# Designing a minibinder against an ArnR1-like winged helix-turn-helix protein

The target is an ArnR1-like winged helix-turn-helix domain-containing protein.

Target sequence: MRLDRRRSSIEIIADMLRLGEAGKTEIMYSVNMSYFQLQKYLNFMLDRELIDRVQLGNPSVTYRVTAKGLELLRSIDNILDTLDLKDNEQDEA

Starting binder sequence: DKPKPNETPAERRARHRRRLRRLRVIGRQLRSLKKRVGEFRAAMRKEAAKDSSGELKEEIRREMAGAKAFADFFMRLHRAKTRKALEDAAAD

All structures and binding effects described here are computed predictions, not measurements.

## Around the target's Ile79 and Ile10

Problem: The binder's Leu30 rests against the target's Ile79. If the starting design, our baseline, acquires proline in place of Leu30, which way does binding move?

Solution: Sharply downward, by prediction, so the baseline stands. No reliable pose emerges, probably because proline lacks a backbone amide hydrogen and disrupts the binder's first helix.

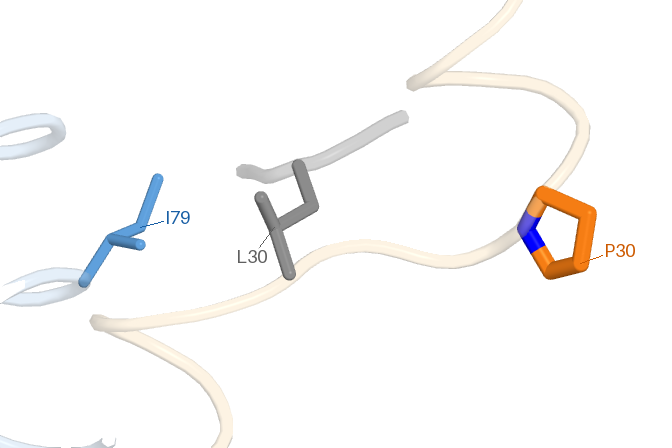
Proline in place of Leu30, overlaid on the baseline pose near target Ile79, with the old side chain gray, the new one orange and the target blue. Dashes in these pictures mark polar contacts in a single prediction; a bond that most other predictions lack is treated as absent in the text.

Problem: Phe70, in the binder's second helix, touches target Ser8, Ile10 and Glu11. Is binding impaired by tyrosine in its place?

Solution: Not at all; predicted binding is greatly enhanced, and this design becomes the baseline. Tyrosine keeps those contacts and adds a hydrogen bond to Glu11, a possible but uncertain source of the gain.

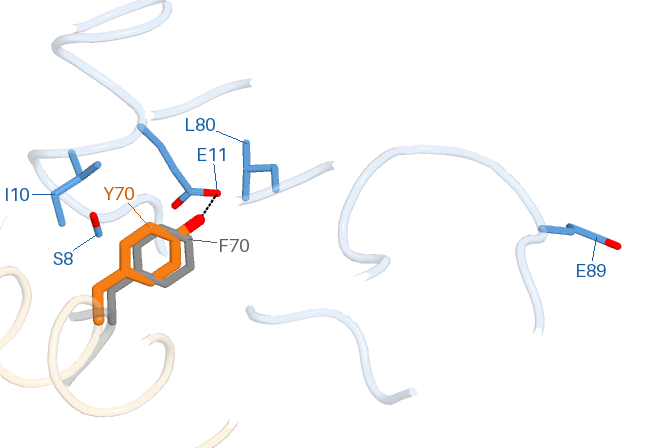
Tyrosine in place of Phe70, with target Ser8, Ile10 and Glu11.

Problem: Suppose the second helix takes valine in place of Ile60, which touches target Lys40, and glutamate in place of Ala71, which grazes target Ile10. What happens to binding?

Solution: It is predicted to weaken severely. The pose shifts: Val60 meets target Phe36, Glu71 hydrogen-bonds to the backbone of target Ser9 and Ile10, and polar links to target Asn78 and Arg48 disappear. Making room for glutamate may displace the binder, though neither substitution is tested alone.

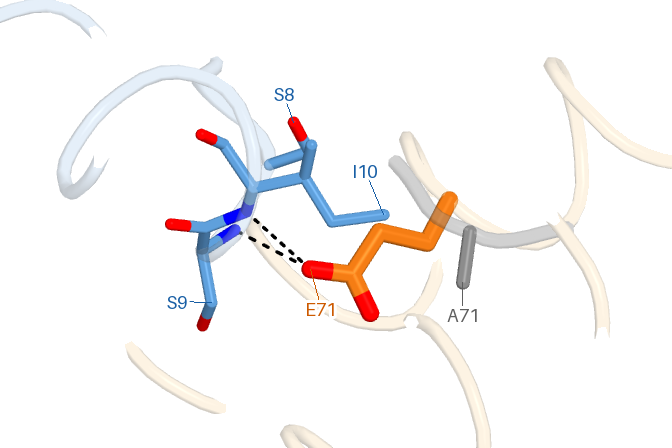
Glutamate in place of Ala71, with the old binder overlaid on the new pose beside target Ser8, Ser9 and Ile10.

Problem: Ile26, in the binder's first helix, lies against target Asn78, Ile79, Thr82 and Leu83. With alanine in its place, which direction does binding take?

Solution: Probably none; the prediction stays flat, and Ile26 is retained. Alanine reaches only Thr82, but binder Lys81 gains a salt bridge to target Asp84, which may help compensate.

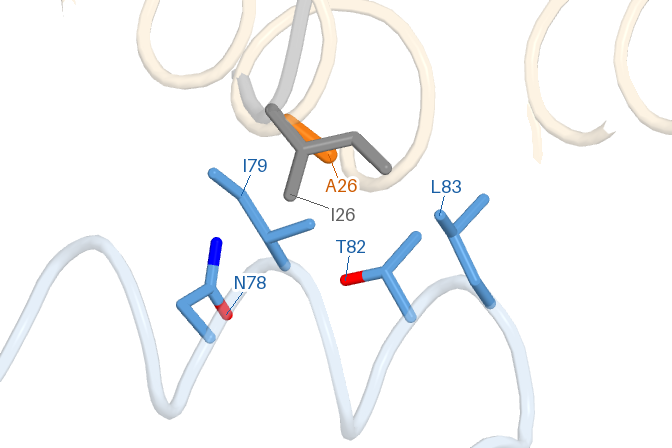
Alanine in place of Ile26, with target Asn78, Ile79, Thr82 and Leu83.

Problem: His78, in the binder's second helix, only brushes target Leu83. Does phenylalanine in its place impair binding?

Solution: Yes, the computed loss is large. Phenylalanine also hardly reaches Leu83, and binder Leu23 loses touch with target Thr82. These small contact changes do not explain so large a drop.

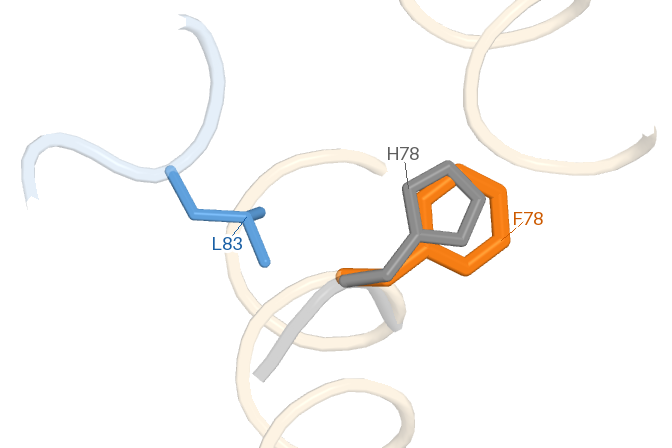
Phenylalanine in place of His78, beside target Leu83.

## The target's Leu72 patch and the surfaces to either side

Problem: Arg36, in the binder's first helix, touches target Leu72 and sits near the like charge of target Arg48. Asp51, in a binder loop, has no steady partner. Suppose we put phenylalanine in place of Arg36 and leucine in place of Asp51. What happens to binding?

Solution: It is predicted to improve, and both substitutions join Tyr70 in the baseline. The new ring nestles among target Ile10, Ile13, Phe44, Leu50 and Leu72, while Leu51 meets the target's own Phe36. Relieving repulsion and covering hydrophobic surface are plausible reasons, but the credit cannot be divided.

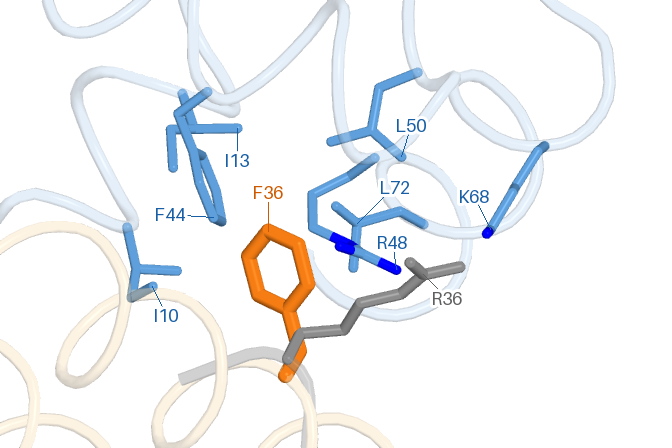
Phenylalanine in place of Arg36, with target Ile10, Ile13, Phe44, Arg48, Leu50 and Leu72.

Problem: Binder Ile26 covers target Asn78, Ile79, Thr82 and Leu83, while Leu56, in the second helix, touches target Phe36. If the baseline acquires glutamine in place of Ile26 and lysine in place of Leu56, where does binding go?

Solution: Downward, the prediction says. Gln26 keeps only Thr82, hydrogen-bonding to it, and Lys56 stays against target Phe36. Polar groups probably suit these largely hydrophobic surfaces less well, though either substitution could be responsible.

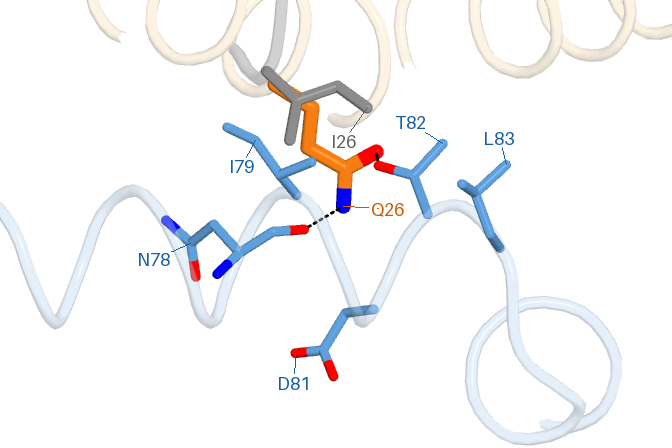
Glutamine in place of Ile26, with target Asn78, Ile79, Thr82 and Leu83.

Problem: Binder Leu30 contacts target Ile79, and binder His78 skims target Leu83. Is binding impaired by alanine in place of Leu30 together with phenylalanine in place of His78?

Solution: Yes, modelled binding is weaker. Both new side chains scarcely reach their partners, and binder Ile26 loses target Leu83. Phe78 is unfavorable alone on an earlier baseline, so the loss cannot be pinned on alanine.

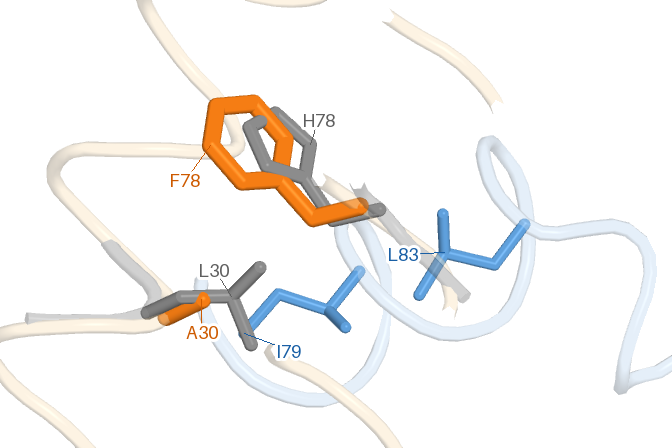
Alanine in place of Leu30 and phenylalanine in place of His78, with target Ile79 and Leu83.

Problem: Gln29, in the binder's first helix, touches target Ser75 and Ile79 and hydrogen-bonds to Asn78. Glu63, in its second, forms a salt bridge with target Lys40 and a hydrogen bond with Tyr41. Suppose we introduce lysine in place of Gln29 and phenylalanine in place of Glu63. How does binding respond?

Solution: It is expected to weaken greatly. Lys29 still touches Ser75 and Ile79, and Phe63 lies against target Gln37 and Tyr41, but the hydrogen bonds and salt bridge are gone. Their combined loss is the likely cause.

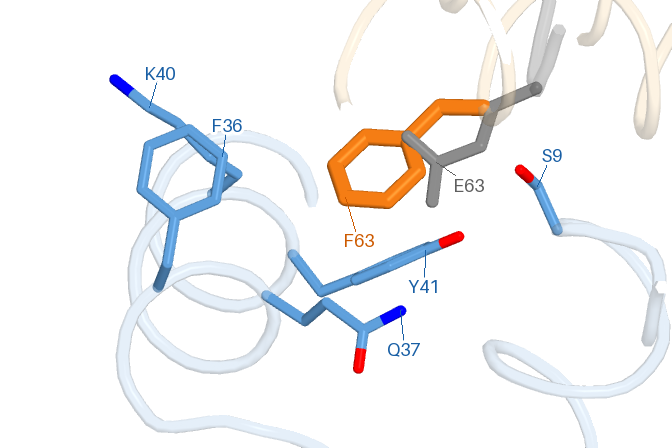
Phenylalanine in place of Glu63, with target Gln37, Lys40 and Tyr41.

Problem: If the baseline acquires phenylalanine in place of Leu30, which sits against target Ile79, which way does binding move?

Solution: Down, according to the prediction. Although larger, the ring makes only glancing contact with Ile79, suggesting that leucine's shape matters as well as its hydrophobicity.

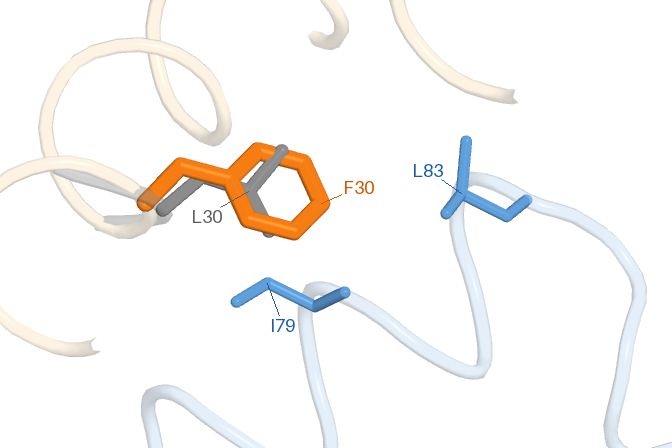
Phenylalanine in place of Leu30, with target Ile79 and Leu83.

Problem: The binder's Phe36 contacts target Ile10, Ile13, Phe44, Leu50 and Leu72. Is binding impaired by leucine in its place?

Solution: No, predicted binding is preserved, and the baseline keeps phenylalanine. Leucine touches just Phe44 and Leu72, so partial cover of this hydrophobic patch appears sufficient.

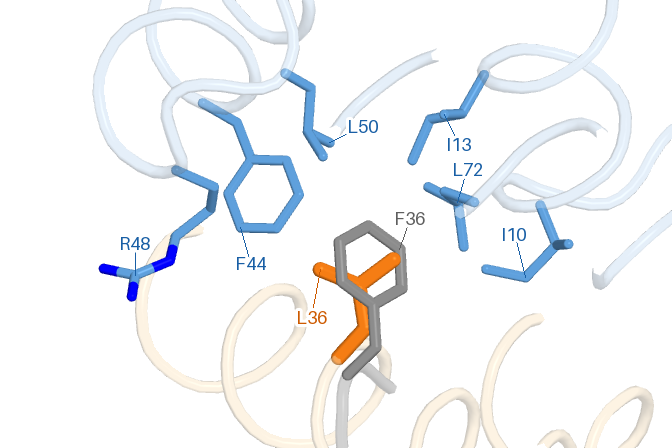
Leucine in place of binder Phe36, with target Ile10, Ile13, Phe44, Leu50 and Leu72.

## The target's Ser8 to Glu11

Problem: Binder Tyr70 rests on target Ser8, Ile10 and Glu11. Suppose phenylalanine returns in its place. What happens to binding?

Solution: Little change is predicted, and Tyr70 stays. Both rings touch the same residues, and in this baseline tyrosine shows no hydrogen bond to Glu11. Its earlier advantage may therefore depend on the rest of the interface.

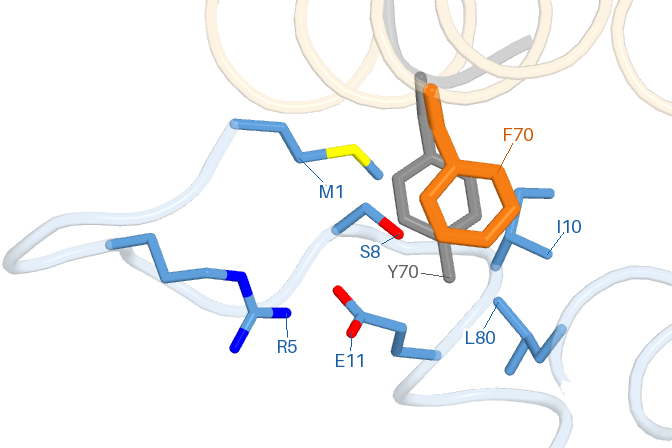
Phenylalanine in place of Tyr70, with target Ser8, Ile10 and Glu11.

Problem: In the binder's second helix, Ile60 touches target Lys40 and Ala67 grazes target Ser9. Given valine in place of Ile60 and glutamate in place of Ala67, where does binding head?

Solution: Downward, as computed. Glu67 hydrogen-bonds to Ser9, but Val60 has no steady partner and binder Glu63 loses its hydrogen bond to target Tyr41. As with Val60 and Glu71, the cost could come from the shorter valine, from crowding by glutamate, or from both.

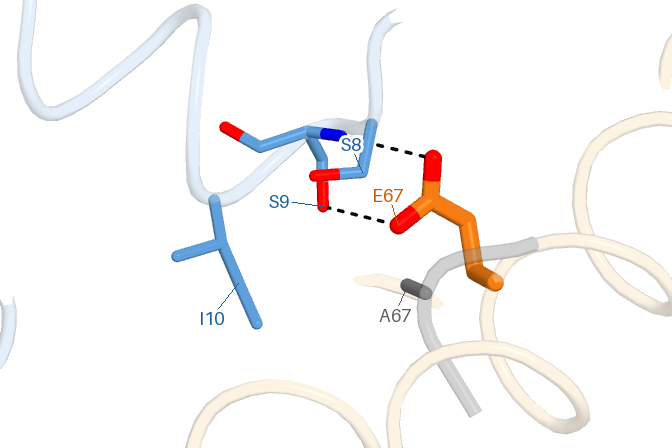
Glutamate in place of Ala67, with target Ser8, Ser9 and Ile10.

## Around the target's Phe44 and Arg48, and across to Leu85

Problem: Ala43, in the binder's first helix, contacts target Phe44. Does methionine in its place impair binding?

Solution: No, modelled binding holds steady, and the baseline is unchanged. Methionine keeps Phe44 and also reaches target Asn43, a polar neighbor that probably offers it little.

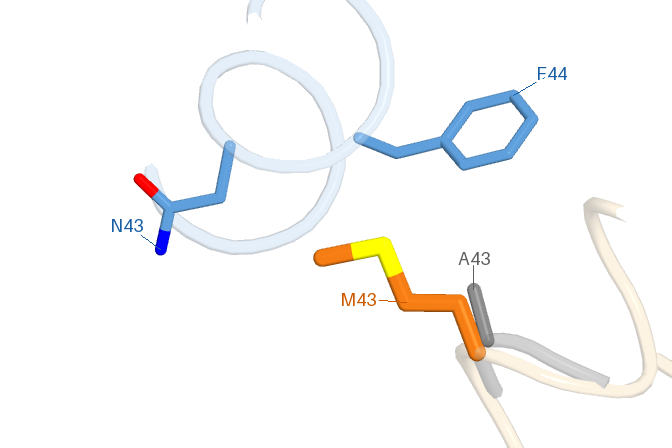
Methionine in place of Ala43, with target Asn43 and Phe44.

Problem: Glu39, in the binder's first helix, forms a salt bridge with target Arg48. Suppose tryptophan takes its place. What becomes of binding?

Solution: The prediction hardly changes, so Glu39 remains. Tryptophan lies against Arg48, and contact between an aromatic ring and arginine may offset the lost salt bridge.

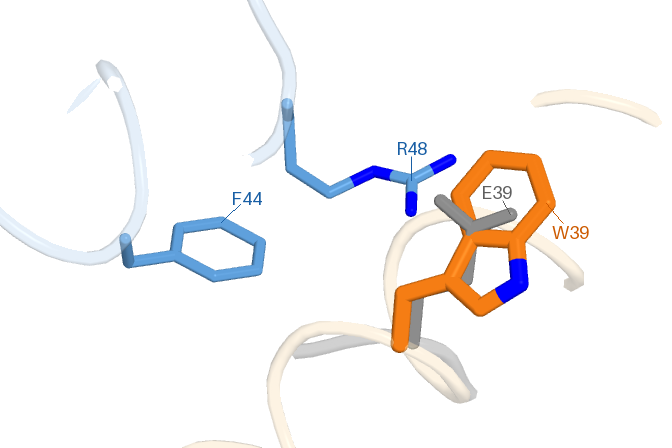
Tryptophan in place of Glu39, with target Phe44 and Arg48.

Problem: In the binder's first helix, Leu33 lightly brushes target Ile10, Leu72, Ile76 and Ile79, and Ala43 touches target Phe44. If the baseline acquires tyrosine in place of each, which way does binding move?

Solution: It is expected to fall. Tyr33 meets Ile10 and Tyr43 spreads over target Asn43, Phe44 and Asp47, but binder Tyr70 and Phe74 lose target Glu11 and Ile79, respectively. A bulky, partly polar ring may fit poorly at position 33, though its effect is not isolated.

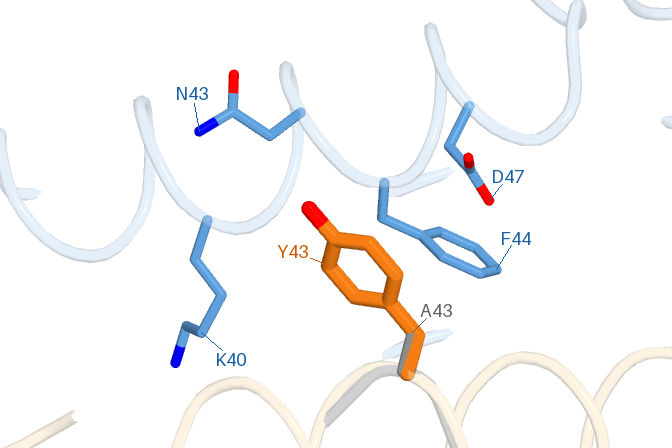
Tyrosine in place of Ala43, with target Asn43, Phe44 and Asp47.

Problem: Is binding impaired by tyrosine in place of the binder's Phe36, which sits among target Ile10, Ile13, Phe44, Leu50 and Leu72?

Solution: No, it is preserved in the prediction, and phenylalanine stays. Tyrosine contacts only Leu50 and Leu72. Like the leucine result, this suggests that several large, uncharged side chains serve here.

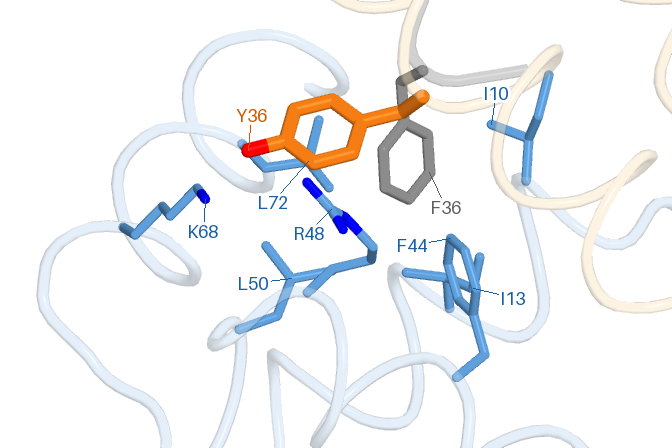
Tyrosine in place of binder Phe36, with target Ile10, Ile13, Phe44, Leu50 and Leu72.

Problem: In the binder's second helix, Ala67 just reaches target Ser9, and Leu77 lies against target Leu83 and Leu85. Suppose we introduce isoleucine in place of Ala67 and tyrosine in place of Leu77. What happens to binding?

Solution: It is predicted to weaken. Ile67 meets target Ser9 and Ile10, and Tyr77 keeps leucine's partners, but binder Val37 and Phe74 lose target Ile10 and Leu83, respectively. Extra bulk at either position may lift other side chains off the target.

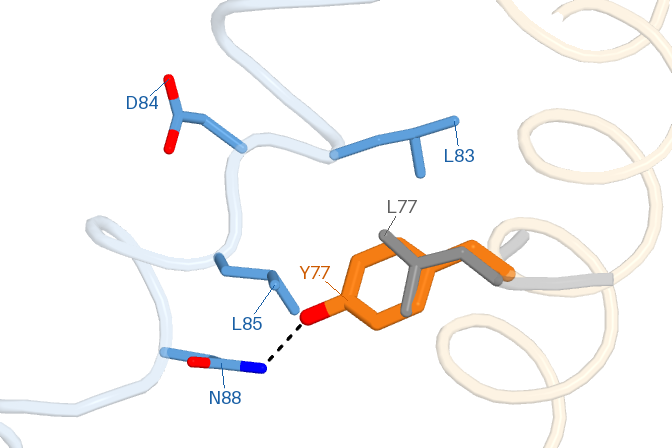
Tyrosine in place of Leu77, with target Leu83, Asp84 and Leu85.

## The interface as a whole

The best design carries phenylalanine in place of Arg36, leucine in place of Asp51 and tyrosine in place of Phe70. Its predicted binding is far better than that of the start, and its interface is modelled with confidence.

Final binder sequence: DKPKPNETPAERRARHRRRLRRLRVIGRQLRSLKKFVGEFRAAMRKEAAKLSSGELKEEIRREMAGAKAYADFFMRLHRAKTRKALEDAAAD

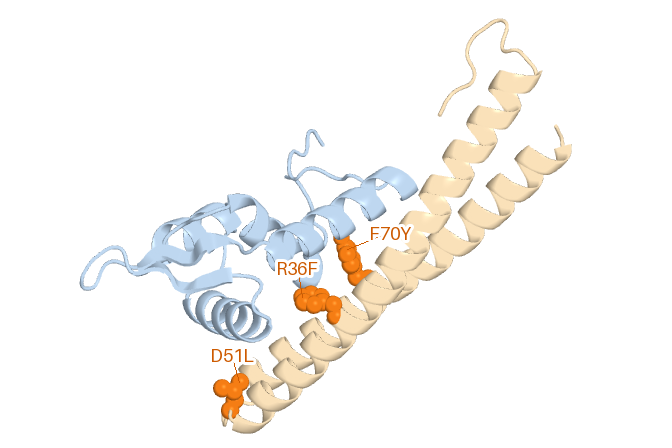
The final complex, with the target pale blue, the binder pale orange and the side chains that differ from the start as orange spheres.

The predictions favor a broad hydrophobic face built from both binder helices. Binder Phe36, Val37 and Phe40 cover the target's Ile10, Ile13 and Phe44 region, with leucine or tyrosine also acceptable at position 36. Binder Leu30, Phe73, Phe74 and Leu77 cover the stretch from target Ile79 to Leu85, and leucine is the best residue tried at position 30. Binder Leu51 and Leu56 meet the target's Phe36. At binder position 70, an aromatic ring lies against target Ser8, Ile10 and Glu11, with tyrosine matching or beating phenylalanine depending on the baseline.

They also favor keeping the polar links from binder Gln29 to target Asn78 and from binder Glu63 to target Lys40 and Tyr41, although these are tested only together. The binder is more forgiving elsewhere, accepting alanine at 26, tryptophan at 39 or methionine at 43.

The clearest things to avoid are proline or phenylalanine at binder position 30 and phenylalanine at 78. Paired substitutions argue, less firmly, against enlarging Ala67 or Ala71, shortening Ile60, making positions 26 and 56 polar, or putting tyrosine at 33, 43 or 77. Several of those designs gain contacts locally and lose them elsewhere, so the predictions favor side chains that fit without disturbing the rest of the interface.